Q: The site on this target features a phenylalanine in a loop, next to a stretch rich in acidic residues. The protein is the ferredoxin subunit of biphenyl 2,3-dioxygenase from Pseudomonadota, and the binder is a nanobody, numbered sequentially along its chain.

Target: MTVADQVIQFLCKTSDVPEGGAKRIELAGRRPLAVFNLEGSFHVTDDTCTHGEASLCDGEIDGDVVECPFHQGAFDIRTGKPAGAPCTIPLRTYAVVVERDDVSIRIDD

Starting binder: QVQLQESGGGLVQAGGSLRLSCAASGNTEGIAVVGWYRQAPGKEREFVAGIARSGFIDYADSVKGRFTISRDNAKNTVYLQMNSLKPEDTAVYYCAVKKRVRPGINRLLQYWGQGTQVTVSS

Modelled complex:
């Protein structure tokens, strides 16, 4: 048994997400994910805002923070922590693996 | 440059209905959010209803159950159906959009229409 037992899920190419942008990823049977490109560093969270169920990929990114549409609060993209009211429940974040131009996540149970 | 034109305002008796339209023209690519706001005399502009490109819809508590937002993507138009109108709904109603500055970039600029007057008499 080694680290290799973790499942790697491909999401998108690095070129699909420009710096300062986000891309919504739909996976069969799962809630959608958001892939963010912050100064060349890729981060992944759930796409659904924990407060109002809006898509975070429709929101504004300022530095490390994404704002929910309609000003329903904000989250730190790197940590998932709420960064402004009324949000209090963190986003789930995912461990990112970038290999060549593939952006993937490790799926833990 | 996106341009917004509201229509459908007017004078209506309490209990009546109006349907507002917000037609977007010009450079409409990158619109992420469309919202309706209102401003009554002597009050601050307040959010009424909004619809995101993803399809998510939100309403202010004061209008839930009475107002319905919808869109027609083919016409680049968003509608606000206002039922069971009350004198308290009297205001200038503004359409606003938040639009991406460039494709794929989540820096947004907000653009406003000129507004349409809704007056609800008792």
């Amino acid at each position: 048994m080694t680290v290799a037992d973790q499942v790697i899920q491909f999401l998108c190419k690095t070129s699909d997400v420009p710096e300062g942008g986000a891309k919504r990823i739909e996976l069969a049977g799962r809630r959608p994910l958001a892939v963010f490109n912050l100064e060349g560093s890729f981060h992944v969270t759930d796409d659904t805002c924990t407060h109002g169920e809006a898509s975070l990929c429709d929101g504004e990114i300022d530095g490390d923070v994404v704002e929910c549409p309609f000003h329903q609060g904000a989250f730190d993209i790197r940590t998932g922590k709420p960064a402004g009211a009324p949000c209090t429940i963190p986003l789930r974040t995912y461990a990112v693996v970038v290999e060549r131009d593939d952006v993937s996540i490790r799926i833990d149970d | 440059q996106v341009q917004l034109q509201e229509s459908g305002g007017g004078l209506v008796q309490a209990g009546g209905s109006l349907r507002l339209s917000c037609a977007a023209s010009g450079n409409t690519e990158g619109i992420a959010v469309v919202g309706w706001y209102r401003q009554a005399p002597g009050k601050e502009r307040e959010f009424v209803a909004g619809i995101a490109r993803s399809g998510f819809i939100d309403y202010a508590d004061s209008v839930k159950g009475r107002f319905t937002i919808s869109r027609d993507n083919a016409k680049n138009t968003v509608y606000l159906q206002m039922n069971s109108l009350k004198p308290e709904d009297t205001a200038v109603y503004y359409c606003a959009v938040k639009k991406r500055v460039r494709p794929g970039i989540n820096r947004l600029l907000q653009y406003w229409g000129q507004g349409t007057q809704v007056t609800v008499s008792s």

How does the binder sit?

A: Every structure and outcome here is a model's prediction, plausible but never measured. The binder's V33, F47, A52, F56 and D58 surround that phenylalanine, the target's F70. In CDR3, the binder's N106 hydrogen-bonds to the target backbone at G20, A22, C57, G59 and I61.

Q: Does I105→M, in CDR3, bind more tightly than the starting baseline?

A: No, predicted binding is weaker. I105 rests against the target's P18, whereas the mutant has no reliable docking position. A branched side chain may fit the proline ring better than flexible methionine.

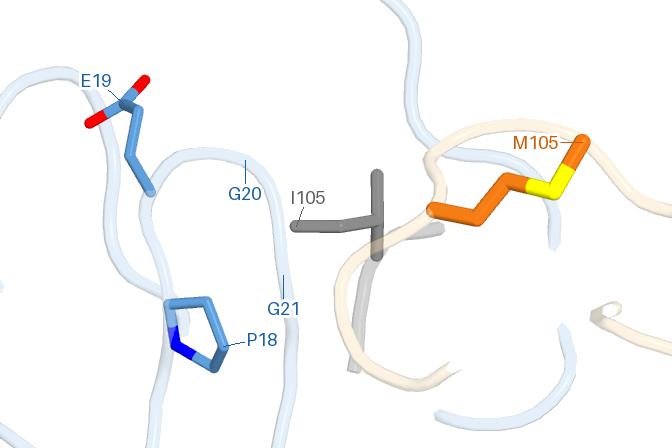
I105→M near the target's P18 to G21, with the old side chain gray, the new one orange and target residues blue. In every panel, a dashed line is a polar contact in that particular model; the text follows the consensus of the predictions, so the two can differ.

Q: I'm planning G104→T next door. What happens to binding?

A: It is predicted to decrease. Glycine only grazes the target's P18, G21 and A22, and with threonine the model cannot place the binder confidently. Branching close to the backbone may strain this loop.

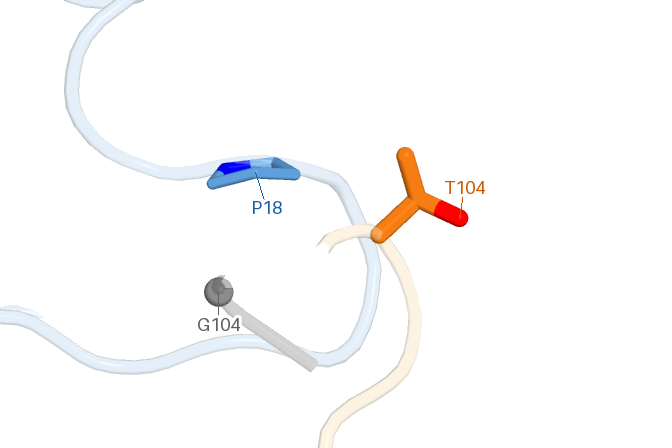
G104→T beside the target's P18, laid onto the baseline pose.

Q: After L108→R, also in CDR3, how well does it bind?

A: Probably less well. Leucine lies against the target's E60, so arginine might seem a natural partner, but no dependable pose emerges. The spot may need nonpolar packing more than an opposite charge.

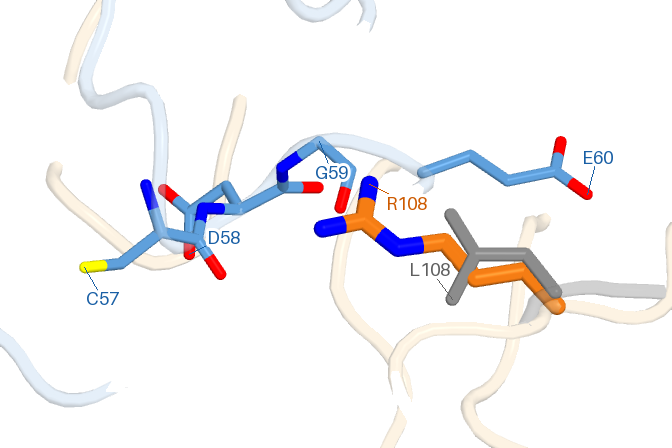
L108→R by the target's C57 to E60, laid onto the baseline pose.

Q: Does S54→N, in CDR2, tighten binding?

A: Yes, in the prediction, and it becomes the baseline. Serine hydrogen-bonds to the target's D58; the longer asparagine instead bonds to the backbone of E53 and packs against S55. The binder's R53, K98 and L108 gain contacts with the target's D58, P69 and G59 respectively, while I105 leaves P18. The benefit may come from this wider resettling.

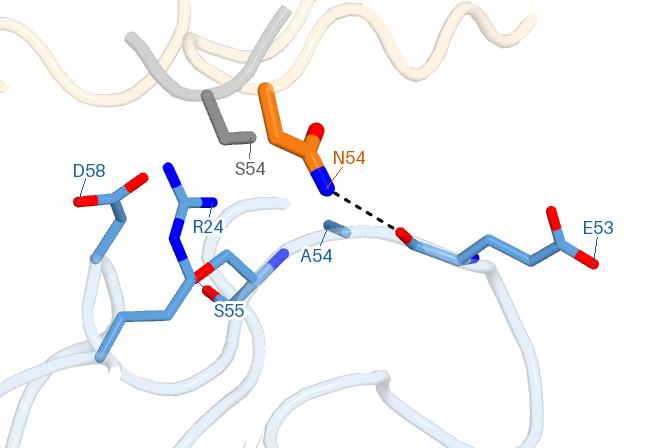
S54→N among the target's R24, E53, A54, S55 and D58.

Q: What happens if the binder's own aspartate in CDR2 changes, D58→K?

A: Modelled binding decreases. Lysine keeps aspartate's packing on the target's F70 and adds Q72, but the binder's R53 loses a salt bridge to the target's D58, and the new K98 and L108 contacts vanish. A positive charge does not automatically suit an acidic target.

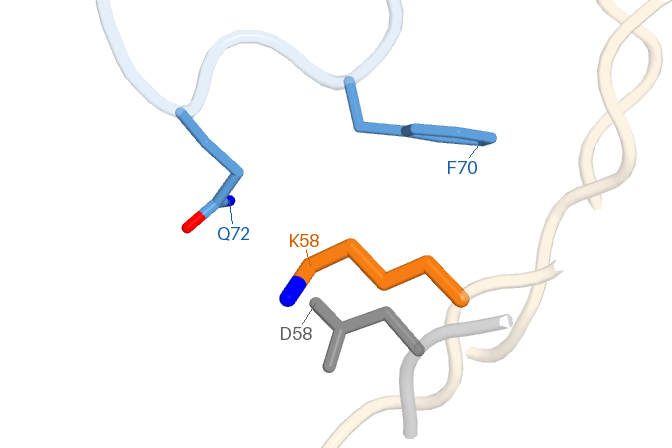
D58→K in the binder, beside the target's F70 and Q72.

Q: How well does it bind after N54→D?

A: Probably less well. Aspartate exchanges the E53 and S55 contacts for a salt bridge to the target's R24, but also sits near the target's negative D58. Repulsion plausibly offsets the attraction.

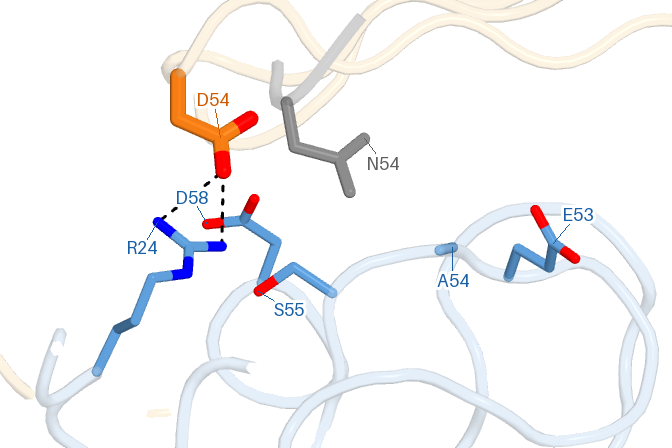
N54→D with the target's R24, E53, A54, S55 and D58.

Q: Is A52→D, in CDR2, tighter than the baseline?

A: No, it is computed to be weaker. Alanine touches the target's F70; aspartate bonds to the S55 backbone and brings its charge close to the target's D58. The binder's N54 loses its E53 bond, and F56 slips off the target's G52 and F70. Both charge and added size may hurt.

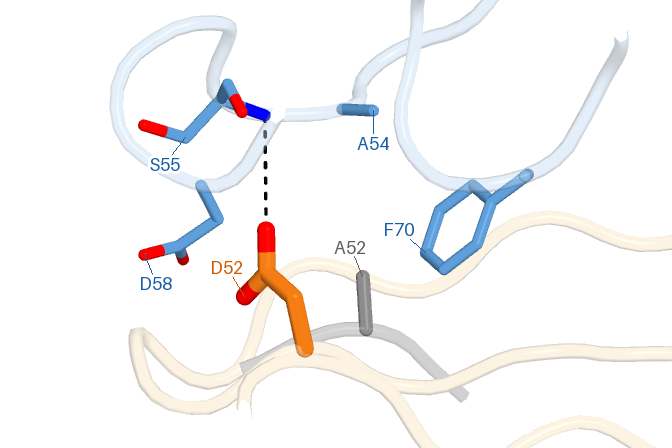
A52→D near the target's A54, S55, D58 and F70.

Q: Suppose I introduce F56→G in the same loop. What happens?

A: Predicted binding falls. The ring covers the target's G52, E53, A54 and F70, while glycine merely brushes E53 and F70. Even the binder's N106 loses its bonds to G20 and A22, suggesting that the ring steadies the whole pose.

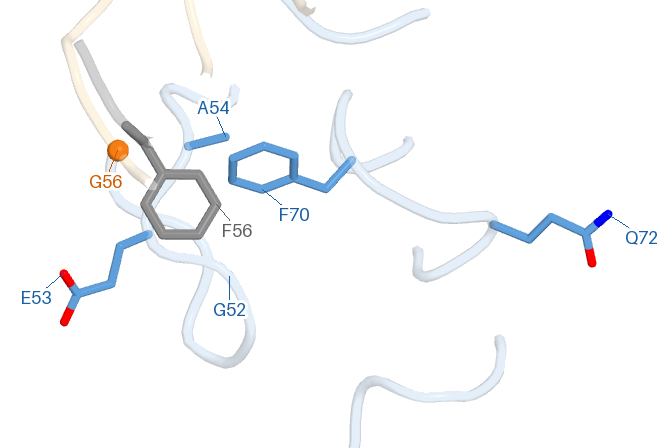
F56→G by the target's G52, E53, A54, F70 and Q72.

Q: How does it bind with F56→H?

A: Probably less well than the baseline. Histidine bonds to the backbone of the target's G52 and still touches A54, but gives up packing on E53 and F70. A smaller, polar ring seems a poor substitute for phenylalanine's broad face.

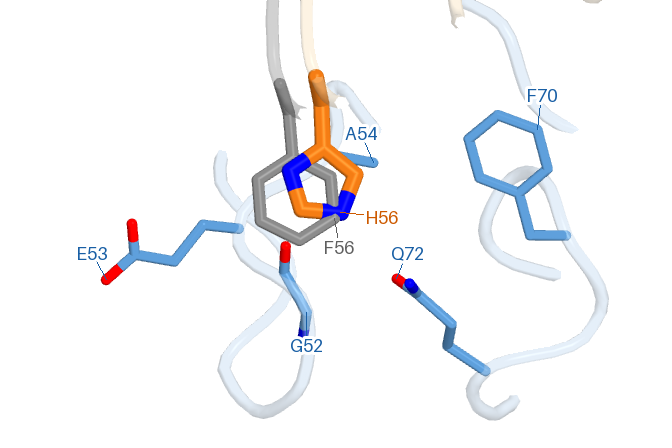
F56→H by the target's G52, E53, A54, F70 and Q72.

Q: Does L108→F bind more tightly?

A: Yes, the model favors it, and it joins S54→N in the baseline. Leucine covers the target's G59 and E60; phenylalanine extends to the target's D58 and adds a backbone hydrogen bond to E60, though the binder's R53 stops packing on that aspartate. Glycine leaves the target backbone exposed, which probably suits a flat ring.

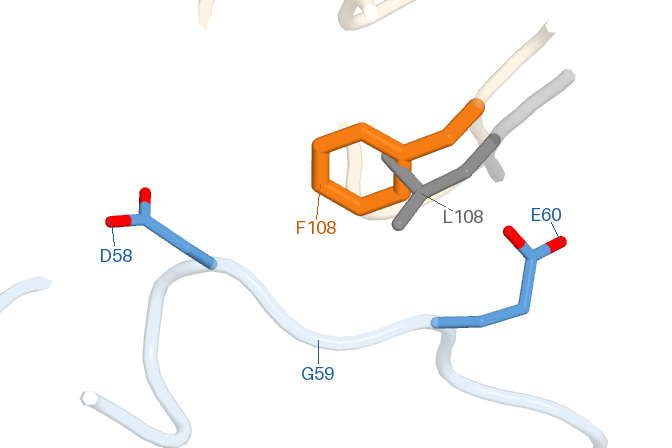
L108→F against the target's D58, G59 and E60.

Q: I'm planning A52→Y. What does binding do?

A: It drops sharply in the prediction. Tyrosine touches the target's A54, S55 and P69 as well as alanine's partner, F70. The longer contact list does not explain the loss, but the ring may crowd a tight space.

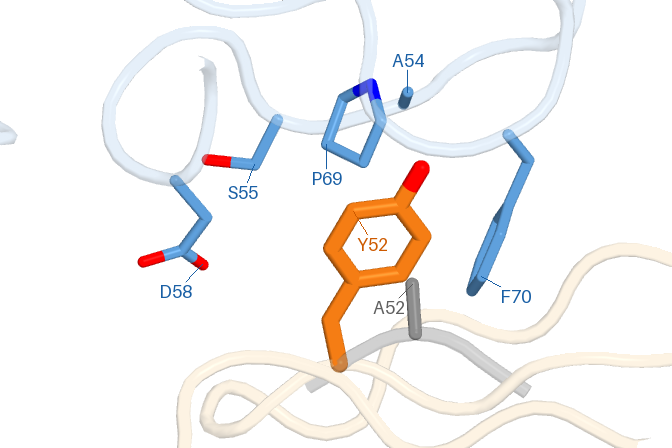
A52→Y among the target's A54, S55, D58, P69 and F70.

Q: After R100→K, in CDR3, how well does it bind?

A: Probably about as well, so arginine stays. It bonds to the target's C57 backbone and forms a salt bridge with the target's D58, while lysine holds no lasting contact. The binder's R53 returns to that aspartate, perhaps compensating.

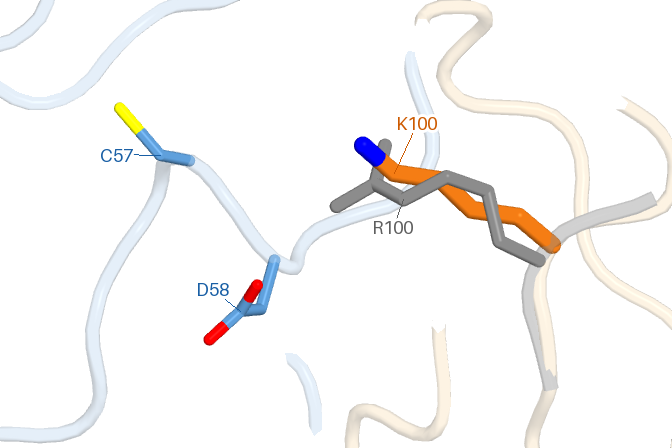
R100→K near the target's C57 and D58.

Q: With F108 in place, does N54→D beat the baseline?

A: No, predicted binding is essentially unchanged, and asparagine stays. Contacts with the target's E53, A54 and S55 give way to the same R24 attraction and D58 repulsion as before. They seem to break even here, though the contacts do not show why the backgrounds differ.

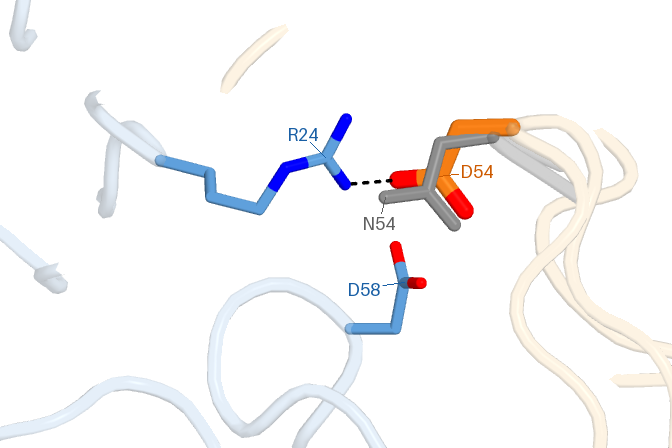
N54→D by the target's R24 and D58, with the old binder laid onto the new pose.

Q: What happens if I introduce F108→P?

A: Expected binding decreases greatly, with no convincing pose. Proline lacks both the broad ring that covers the target's D58 to E60 and a backbone NH for hydrogen bonding, and it may also bend the loop.

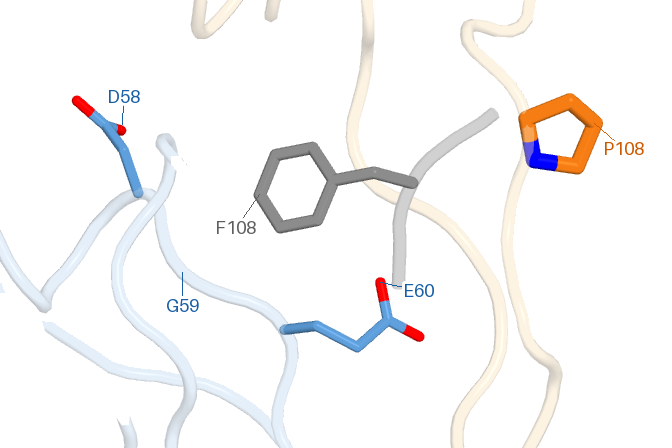
F108→P by the target's D58, G59 and E60, laid onto the baseline pose.

Q: How well does it bind after G104→S?

A: Probably about the same, and glycine is kept. Serine turns a glancing touch into packing on the target's P18. A small, unbranched side chain appears to fit without adding much.

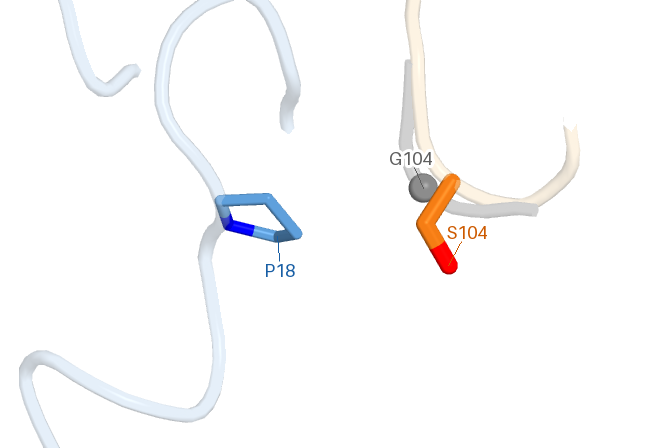
G104→S beside the target's P18.

Q: Is F108→G a tighter binder?

A: No, it is predicted to be far weaker, and its docking is uncertain. Glycine keeps a backbone NH but offers no side chain to the target's D58 to E60, so the backbone bond alone seems insufficient.

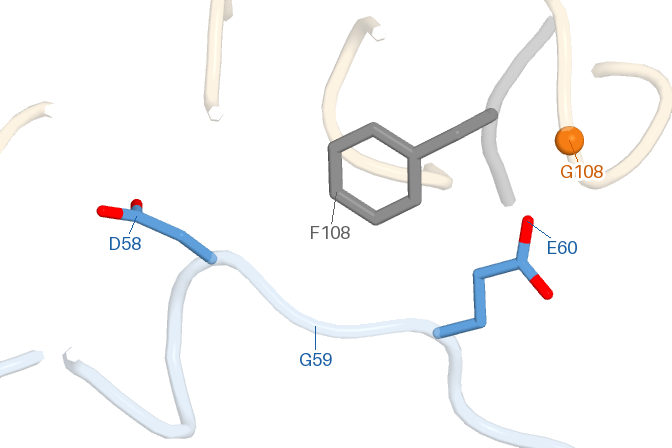
F108→G by the target's D58, G59 and E60.

Q: And if I introduce A52→G?

A: Computed binding increases, and the mutation enters the baseline. The position loses its contact with the target's F70, but its neighbors gain: N54 packs on the target's R24 and bonds to S55, and F56 reaches the target's D58. Removing the methyl probably lets CDR2 settle closer, consistent with the cost of aspartate and tyrosine.

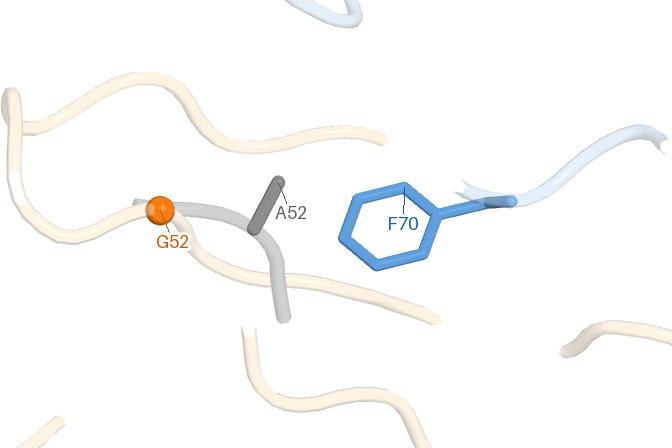
A52→G beside the target's F70.

Q: After R107→N, in CDR3, how well does it bind?

A: Probably about as well, so arginine remains. Its salt bridge to the target's E60 and bond to the I61 backbone become a hydrogen bond to E60, while the binder's N54 gains one to R24. The charge itself seems dispensable.

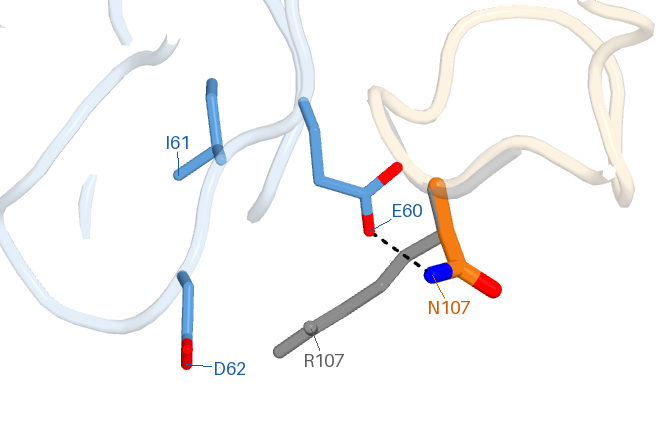
R107→N near the target's E60, I61 and D62.

Q: Does G104→Y bind more tightly than the baseline?

A: No, modelled binding is weaker. Tyrosine packs on the target's P18, which glycine only skims, but serine does that without a penalty. As with threonine, the extra bulk may disturb the loop.

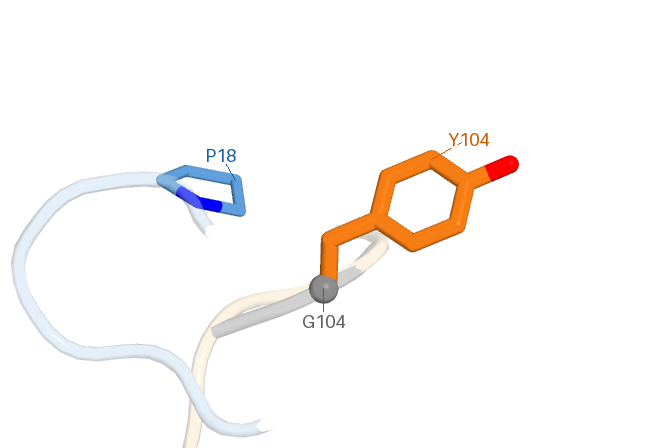
G104→Y beside the target's P18.

Q: Which design is best overall?

A: The one carrying A52→G, S54→N and L108→F, predicted to bind far better than the start, with a confidently modelled interface.

Its sequence: QVQLQESGGGLVQAGGSLRLSCAASGNTEGIAVVGWYRQAPGKEREFVAGIGRNGFIDYADSVKGRFTISRDNAKNTVYLQMNSLKPEDTAVYYCAVKKRVRPGINRFLQYWGQGTQVTVSS

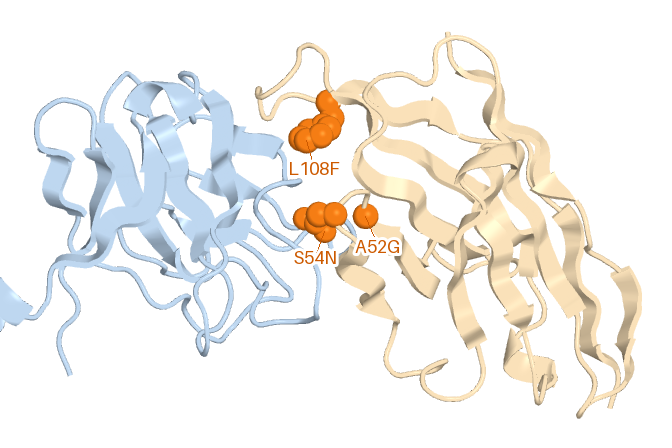
The final complex, target pale blue and binder pale orange, with side chains that differ from the start as orange spheres.

Q: What does this target want from a binder?

A: The predictions favor two aromatic anchors: F56 over the target's A54 and F70, and F108 along the target's D58 to E60. In CDR2 they favor glycine at 52, neutral asparagine at 54 and aspartate over lysine at 58. In CDR3 they prefer glycine or serine at 104 and isoleucine over methionine at 105. The binder's V33 and F47 also hold the target's F70, and N106 ties into the target backbone, although no mutant tests these three.

The salt bridges from R100 and R107 each look replaceable. The predictions argue against bulk at 52 or 104, removing either anchor ring, acids at 52 or 54 near the target's D58, and adding positive charge at 58 or 108 merely because the target is acidic.